Interviewer: What is the starting design, and how does it sit?

Designer: It is a 94-residue helical minibinder against a creatininase family protein from Pyrodictiaceae. All structures and binding effects here are computed estimates, untested by experiment.

Interviewer: The target sequence is: MPLQIACLQNCPGLLHPLDSIKRKWLLIPIGSFEDREDAPMALDTLIALEVCCRASTKCHAAILWPLGIGYSPKHRYSIELSPSTLRAAITSIVRSAREKIKVKVLLVDGHIGHKDIVWGVAEVEGASYVNVWELLMQEGYESWTKQVEFEKDFTTCLRDGNCDKIDPILDKLANNICNYIRRL

The starting binder is: MSKKKIKKLEKKKKKAEKKFDKELEKHENSYKVYSASERAMFVLSSAKNKEQLEKYYEINKEEIKKHVKNKKLKKLLLKFLKADYEYQKALLES

Predicted starting complex, target first:
């Protein structure tokens, strides 16, 4: 059960580019590459990707390969983009998706540190935005210790294949995304 | 609430943040305290109304008191949290 490939196998827009043309929504996972205590540096990216994969199965959406480098100004150990470079990259990605592939875009942001940048691009470019951590707050993750607990539970699932604690909440997040895009 | 008061509160928040960040830089294994600060402030900024802001402030204040062990970092982080709370409260009232 430690294989992320099961997630990728259920992400037809990621594995089958022609399916993206037939789907009305493209989910774009966005994360970061920054230090963690005992978890992957790409954790935010992996969370956003997993939520997108579950949502794509539930509501027939395509997925772009994640943008796994974000803006991490206070992390001592990170690989990051400047705010202006991140803004320009997301702008170009959104425009290409809308103009060349002809899809509606939902930016799925797994990183709290650059919400203003990513949300700002969505507003200007006419894309939609959700932040995984704001969705988690709706599910009772309203304290920093509960959010850290979610990260630990996700990492346990990735590392050991013990997903009992994380599966129900990941499904709730995916349902929230699907309900959001159905209303649009 | 006047734009002048909001700017004053934002300046106090940024000053409290700088004091906390400066002390944090002295600590090699600071991830837990940094994560607490980043997440707590994100939670406060996500509040939609005064009732939610009060709830978020009280929850995260108690979590910091309970789980941040270094006394100087705890004191500075609680001051930063309070400054951010006052700023967010003013934004919601404007």
């Amino acid at each position: 059960m430690p294989l992320q490939i099961a997630c990728l196998q259920n992400c037809p827009g990621l594995l089958h580019p022609l399916d993206s043309i037939k789907r009305k929504w493209l989910l774009i996972p966005i994360g970061s590459f920054e230090d963690r205590e005992d978890a992957p540096m790409a954790l935010d990216t992996l969370i956003a990707l997993e939520v997108c994969c579950r949502a794509s199965t539930k509501c027939h959406a395509a997925i772009l390969w994640p943008l796994g480098i974000g803006y991490s100004p206070k992390h001592r150990y990170s690989i990051e983009l400047s705010p202006s470079t991140l803004r320009a990259a997301i702008t170009s990605i959104v425009r290409s998706a809308r103009e060349k592939i002809k899809v509606k875009v939902l930016l799925v942001d797994g990183h709290i540190g650059h919400k203003d940048i990513v949300w700002g691009v969505a507003e200007v470019e006419g894309a939609s935005y959700v932040n995984v951590w704001e969705l988690l707050m709706q599910e009772g993750y309203e304290s920093w210790t509960k959010q850290v607990e979610f990260e630990k539970d996700f990492t346990t699932c990735l590392r050991d294949g013990n997903c009992d604690k994380i599966d129900p909440i990941l499904d709730k997040l995916a349902n929230n995304i699907c309900n959001y895009i159905r209303r649009l | 609430m006047s734009k002048k008061k909001i700017k004053k509160l934002e300046k106090k928040k940024k000053k409290a943040e700088k004091k906390f960040d400066k002390e944090l830089e002295k600590h090699e294994n600071s991830y837990k305290v940094y994560s607490a600060s980043e997440r707590a402030m994100f939670v406060l900024s996500s509040a939609k109304n005064k009732e939610q802001l009060e709830k978020y402030y009280e929850i995260n204040k108690e979590e910091i008191k309970k789980h941040v062990k270094n006394k100087k970092l705890k004191k500075l982080l609680l001051k930063f949290l309070k400054a951010d709370y006052e700023y967010q409260k003013a934004l919601l009232e404007s």

Which parts meet?

Designer: The binder's first helix and following loop reach target Lys74 and Arg76. Its second helix runs across target Ile112, Trp133 and Met137, and its third lies along target Glu142 to Thr145.

Interviewer: The first trial makes A40D and F42M. Binder Ala40 grazes target Trp144, while Phe42 nestles among target Ile112, Lys115, Asn131, Trp133 and Glu134. What happens?

Designer: The modelled interaction gets weaker. Asp40 finds no lasting partner and Met42 keeps only Ile112, so the ring's breadth may be missed.

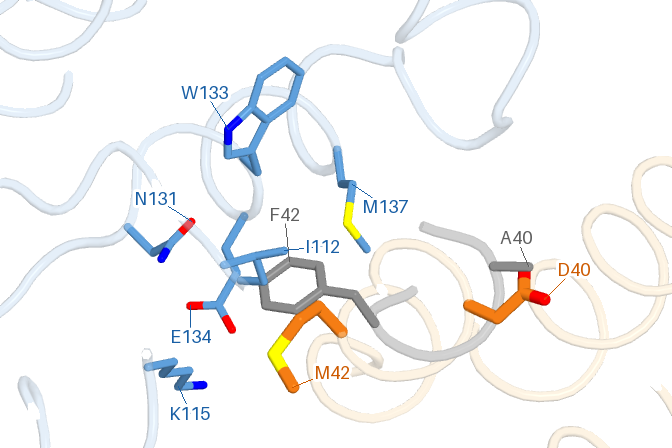
F42M and A40D near target Ile112 and Trp133, with old side chains gray, new ones orange and target residues blue. In every panel, a dashed line is a polar contact in that particular model; the text counts only contacts that most of the models share.

Interviewer: What about R39I with I59N? Arg39 touches target Trp144, hydrogen-bonds to Gln147 and salt-bridges Glu151; Ile59 rests on target Ser143.

Designer: They are predicted to be harmful. Ile39 still touches Trp144 and Gln147 but cannot make the polar bonds, and Asn59 loses hold. Either loss could matter.

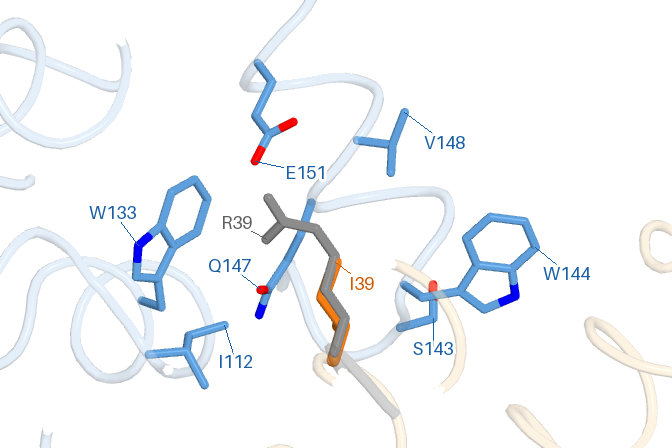
R39I near target Trp144, Gln147 and Glu151.

Interviewer: Next come E28D and N60T. Glu28 makes a backbone hydrogen bond to target Arg76, and Asn60 bonds to the backbone of target Glu142 and Trp144.

Designer: The pair is predicted to be harmless, without benefit. Asp28 salt-bridges Arg76, perhaps offsetting Thr60's lost bonds.

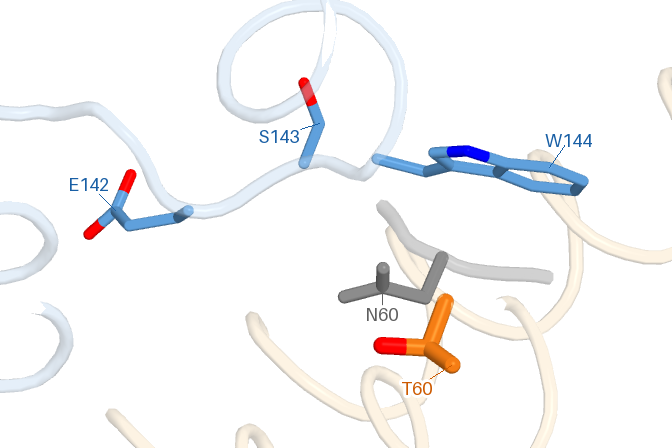
N60T beside target Glu142, Ser143 and Trp144.

Interviewer: And Y34M with S46V? Tyr34 lies against target Lys74 and His75, Ser46 against target Met137.

Designer: The modelled interaction gets stronger, making this the incumbent, the design to beat. Met34 keeps both neighbours, Val46 adds target Glu134, and binder Ser30 and Glu38 gain hydrogen bonds to target Arg76 and His75. A closer fit is plausible, but the credit cannot be divided.

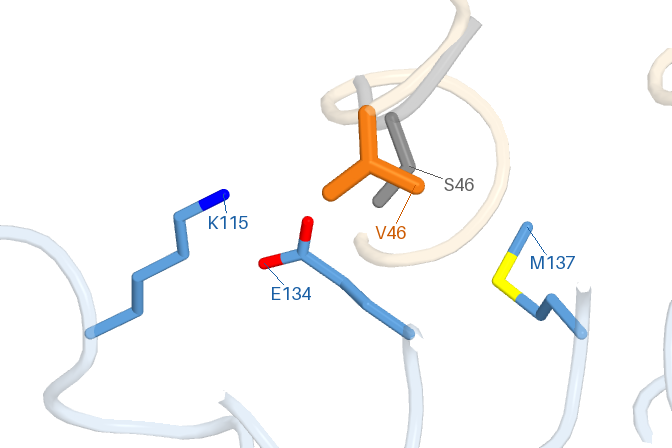
S46V beside target Glu134 and Met137.

Interviewer: Now M34L and F42Y, changing the methionine by target Lys74 and His75 and the ring by target Ile112 and Trp133?

Designer: Predicted to be harmful. Leu34 holds the same neighbours, but Tyr42 retains only Ile112 and Glu134. Its hydroxyl may fit poorly there.

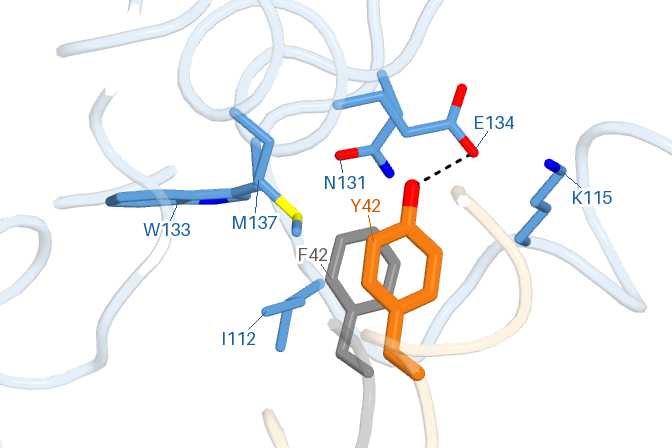
F42Y near target Ile112, Trp133 and Glu134.

Interviewer: How about E25W with S30Y? Glu25 brushes target Arg76, and Ser30 hydrogen-bonds to it.

Designer: The modelled interaction hardly changes. Both rings lean on Arg76, and Tyr30 bonds to its backbone and target Asp35. Lost bonds from binder Glu28 and Glu38 may cancel the gain.

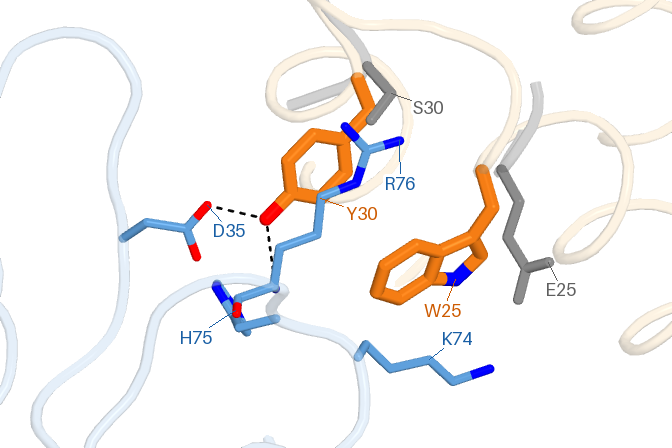
S30Y and E25W near target Asp35 and Arg76.

Interviewer: Then F42L with E63H? Phe42 covers the target's Ile112 patch; Glu63 lies along target Ser143 to Thr145, hydrogen-bonding to the threonine.

Designer: They are predicted to be very harmful. The variant cannot be placed reliably, so its contacts are unknown. Disturbing two anchors together may be too much.

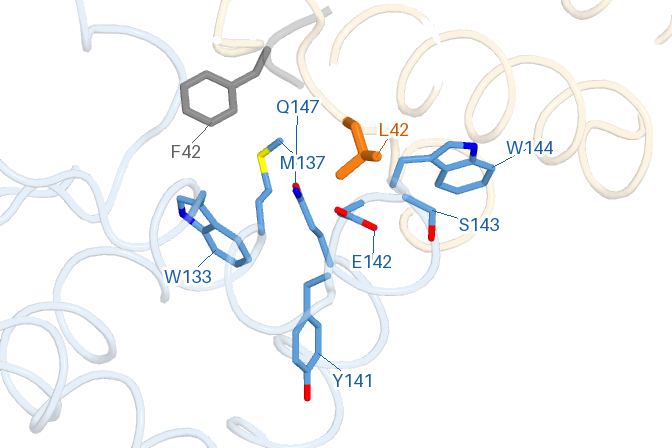
F42L, overlaid on the earlier design's pose, with target Trp133, Met137 and Trp144.

Interviewer: What of E17N and M34I? Glu17 salt-bridges target Lys74, and Met34 touches Lys74 and His75.

Designer: These are predicted to be harmless, so the incumbent stays. Asn17 hydrogen-bonds to Lys74 and Ile34 keeps both neighbours, suggesting that the charge pair is dispensable.

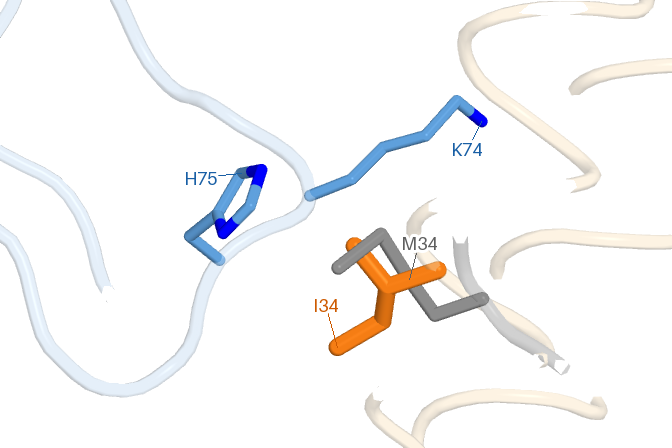
M34I beside target Lys74 and His75.

Interviewer: And L24G with E38M? Leu24 skims target Arg76. Glu38 bonds to target His75 and touches Ile112, though near the like-charged target Glu34.

Designer: The modelled interaction weakens. Gly24 has no steady partner, Met38 touches only target Lys74, and several bonds to Arg76 vanish. Glycine may loosen the first helix, or Glu38's bond may be missed.

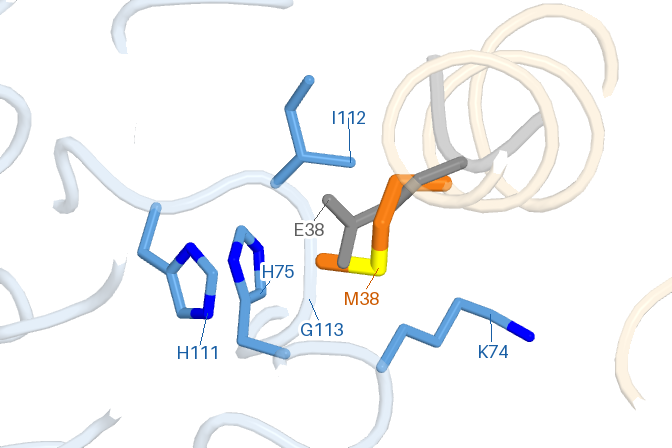
E38M near target Lys74, His75 and Ile112.

Interviewer: Next are H27N and V46S. His27 makes a backbone bond to target Arg76; Val46 touches target Glu134 and Met137.

Designer: The modelled interaction stays about level. Asn27 lets go, while Ser46 keeps both neighbours and hydrogen-bonds to Glu134. Either small side chain seems to suit position 46.

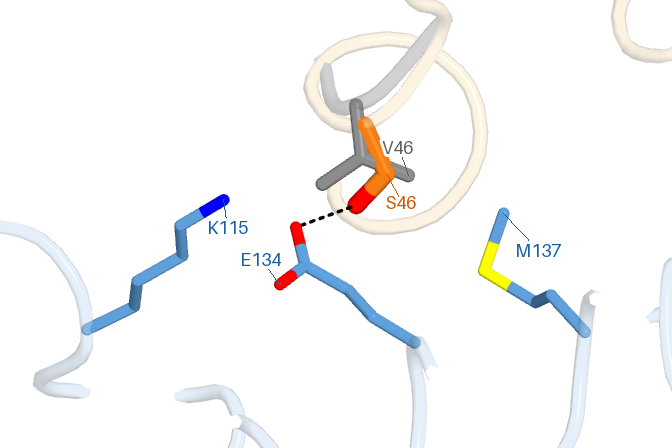
V46S beside target Glu134 and Met137.

Interviewer: What about M34Y with H67A? Met34 sits by target Lys74 and His75, His67 against target Trp144 and Thr145.

Designer: The modelled interaction gets much weaker. Tyr34 keeps its neighbours, Ala67 loses Thr145, and the bonds from binder Ser30 and Glu38 disappear. Tyrosine may undo the earlier fit while alanine leaves a gap, but neither is isolated.

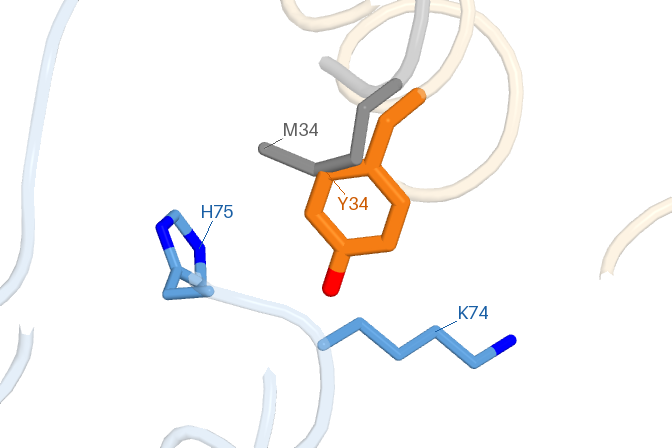
M34Y beside target Lys74 and His75.

Interviewer: Now Y31W and F42L. Tyr31 lies along target Asp35, Arg36 and Glu37, and Phe42 on the patch around target Trp133.

Designer: This pair is predicted to be harmful. Trp31 keeps the same partners; Leu42 gains target Met137 but loses Lys115 and Asn131. Leucine may cover the patch less well.

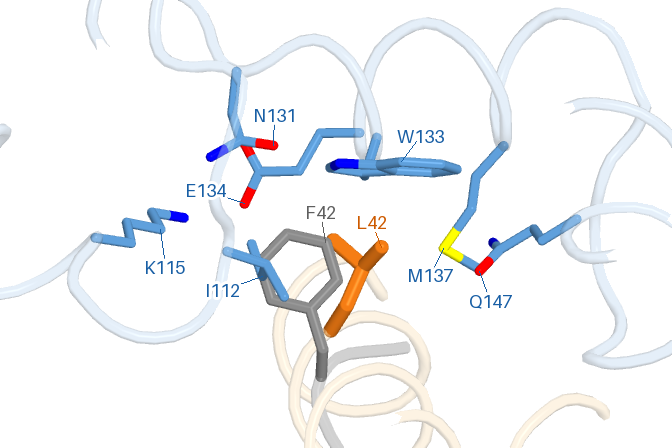
F42L among target Ile112, Trp133 and Met137.

Interviewer: And E25V alone, where Glu25 only brushes target Arg76?

Designer: Predicted to be harmless, with no gain. Valine is just as marginal, so this side chain probably contributes little.

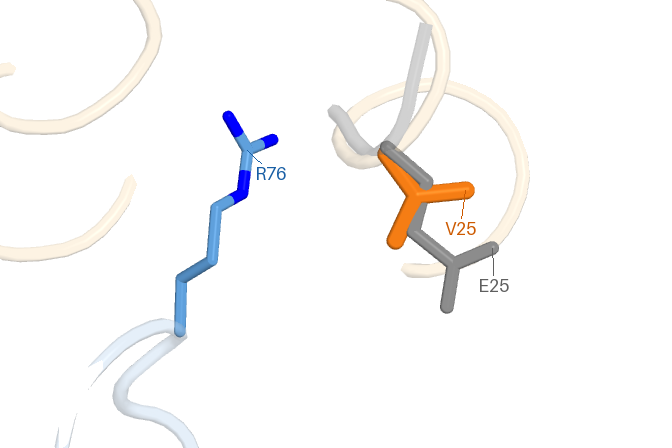
E25V near target Arg76.

Interviewer: What about E28D alone, at the loop residue with a backbone bond to target Arg76?

Designer: The modelled interaction is essentially unchanged. Asp28 only grazes Arg76 this time, and binder Ser30 loses its bond, so those links appear expendable.

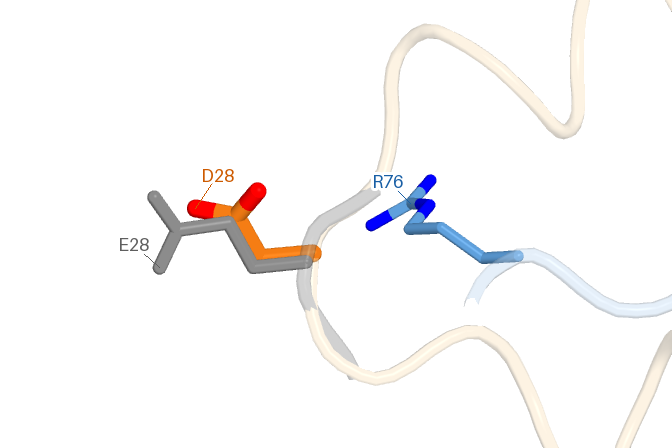
E28D near target Arg76.

Interviewer: Then S30Y with M41Q? Ser30 bonds to target Arg76, while Met41 has no lasting target contact.

Designer: They are predicted to be helpful, and the variant becomes the incumbent. Tyr30 leans on Arg76 and bonds to its backbone and target Asp35; Gln41 stays unengaged. Binder Phe42 also reaches target Met137. Tyr30 looks the likelier contributor, but it brought no net gain beside Trp25, so Gln41 may matter indirectly.

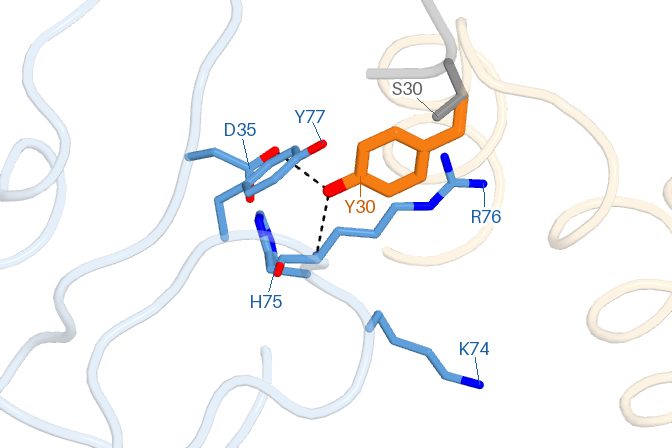
S30Y near target Asp35 and Arg76.

Interviewer: And H67Y? His67 now touches target Trp144 and hydrogen-bonds to Thr145.

Designer: The substitution is predicted to be harmless but no better. Tyr67 rests against both without that bond, so either ring seems adequate.

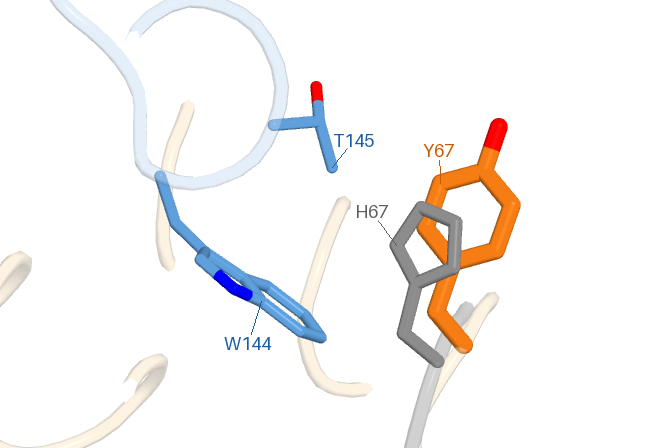
H67Y beside target Trp144 and Thr145.

Interviewer: What about F42I alone? Phe42 spans target Ile112, Lys115, Asn131, Trp133, Glu134 and Met137.

Designer: The modelled interaction gets far weaker. Ile42 retains only the hydrophobic Ile112, Trp133 and Met137. This substitution isolates the position, and suggests that a short, branched side chain cannot replace the broad, flat ring.

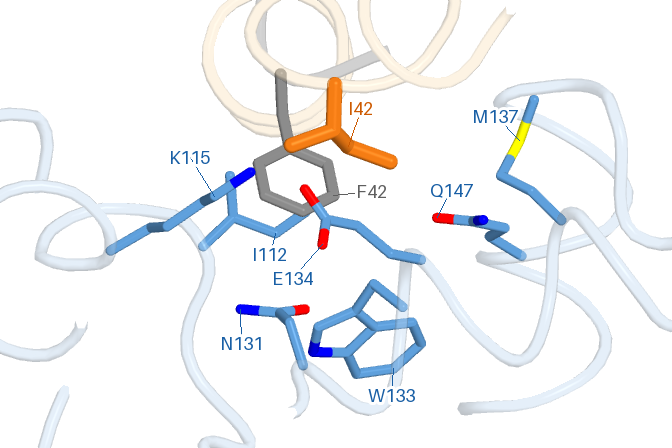
F42I among target Ile112, Trp133 and Met137.

Interviewer: And S35D? Binder Ser35 hydrogen-bonds to target Trp144.

Designer: The modelled interaction strengthens, giving a new incumbent. Binder Asp35 keeps that bond, and binder Arg39 no longer sits close to the like-charged target Arg36. The carboxylate may accept the bond better, or steer Arg39 away from repulsion.

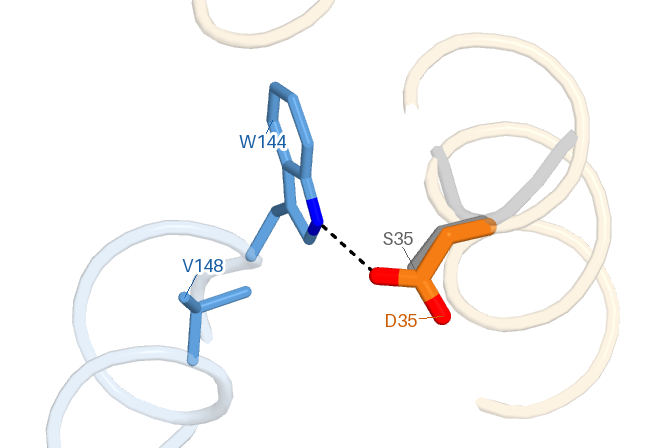
S35D near target Trp144 and Val148.

Interviewer: Which design is best overall?

Designer: That one, carrying S30Y, Y34M, S35D, M41Q and S46V. Its modelled interaction is far stronger than the starting design's, and the interface is confidently predicted.

Its sequence is: MSKKKIKKLEKKKKKAEKKFDKELEKHENYYKVMDASERAQFVLSVAKNKEQLEKYYEINKEEIKKHVKNKKLKKLLLKFLKADYEYQKALLES

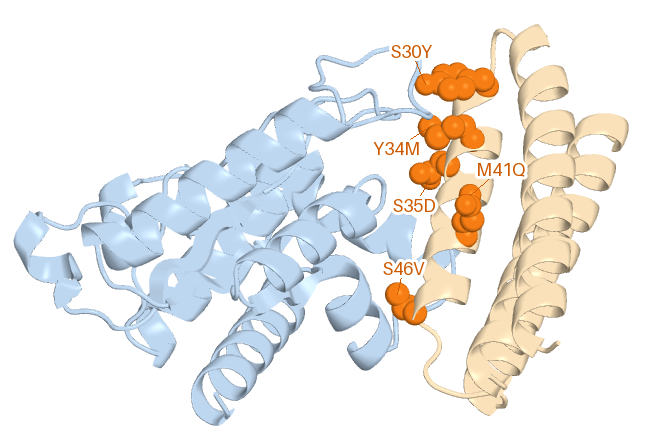
The final complex, with the target pale blue, the binder pale orange and side chains that differ from the start as orange spheres.

Interviewer: So what does this target want from a binder?

Designer: The predictions favor phenylalanine at binder position 42, over the target's Ile112, Trp133 and Met137 patch. Every variant replacing it fares worse, even with tyrosine. Around target Trp144 and Thr145 they favor aspartate at binder position 35 and, less certainly, Glu63 and a ring at 67.

Evidence from paired substitutions also supports binder Arg39 facing target Glu151, Glu38 facing target His75, and Tyr30 against target Arg76. Methionine or isoleucine suits binder position 34, and valine or serine suits 46, while 25 and 28 tolerate change. Avoid trading away the central ring, and be wary of stripping the polar partners at 38, 39 and 63 or shrinking 67 to alanine.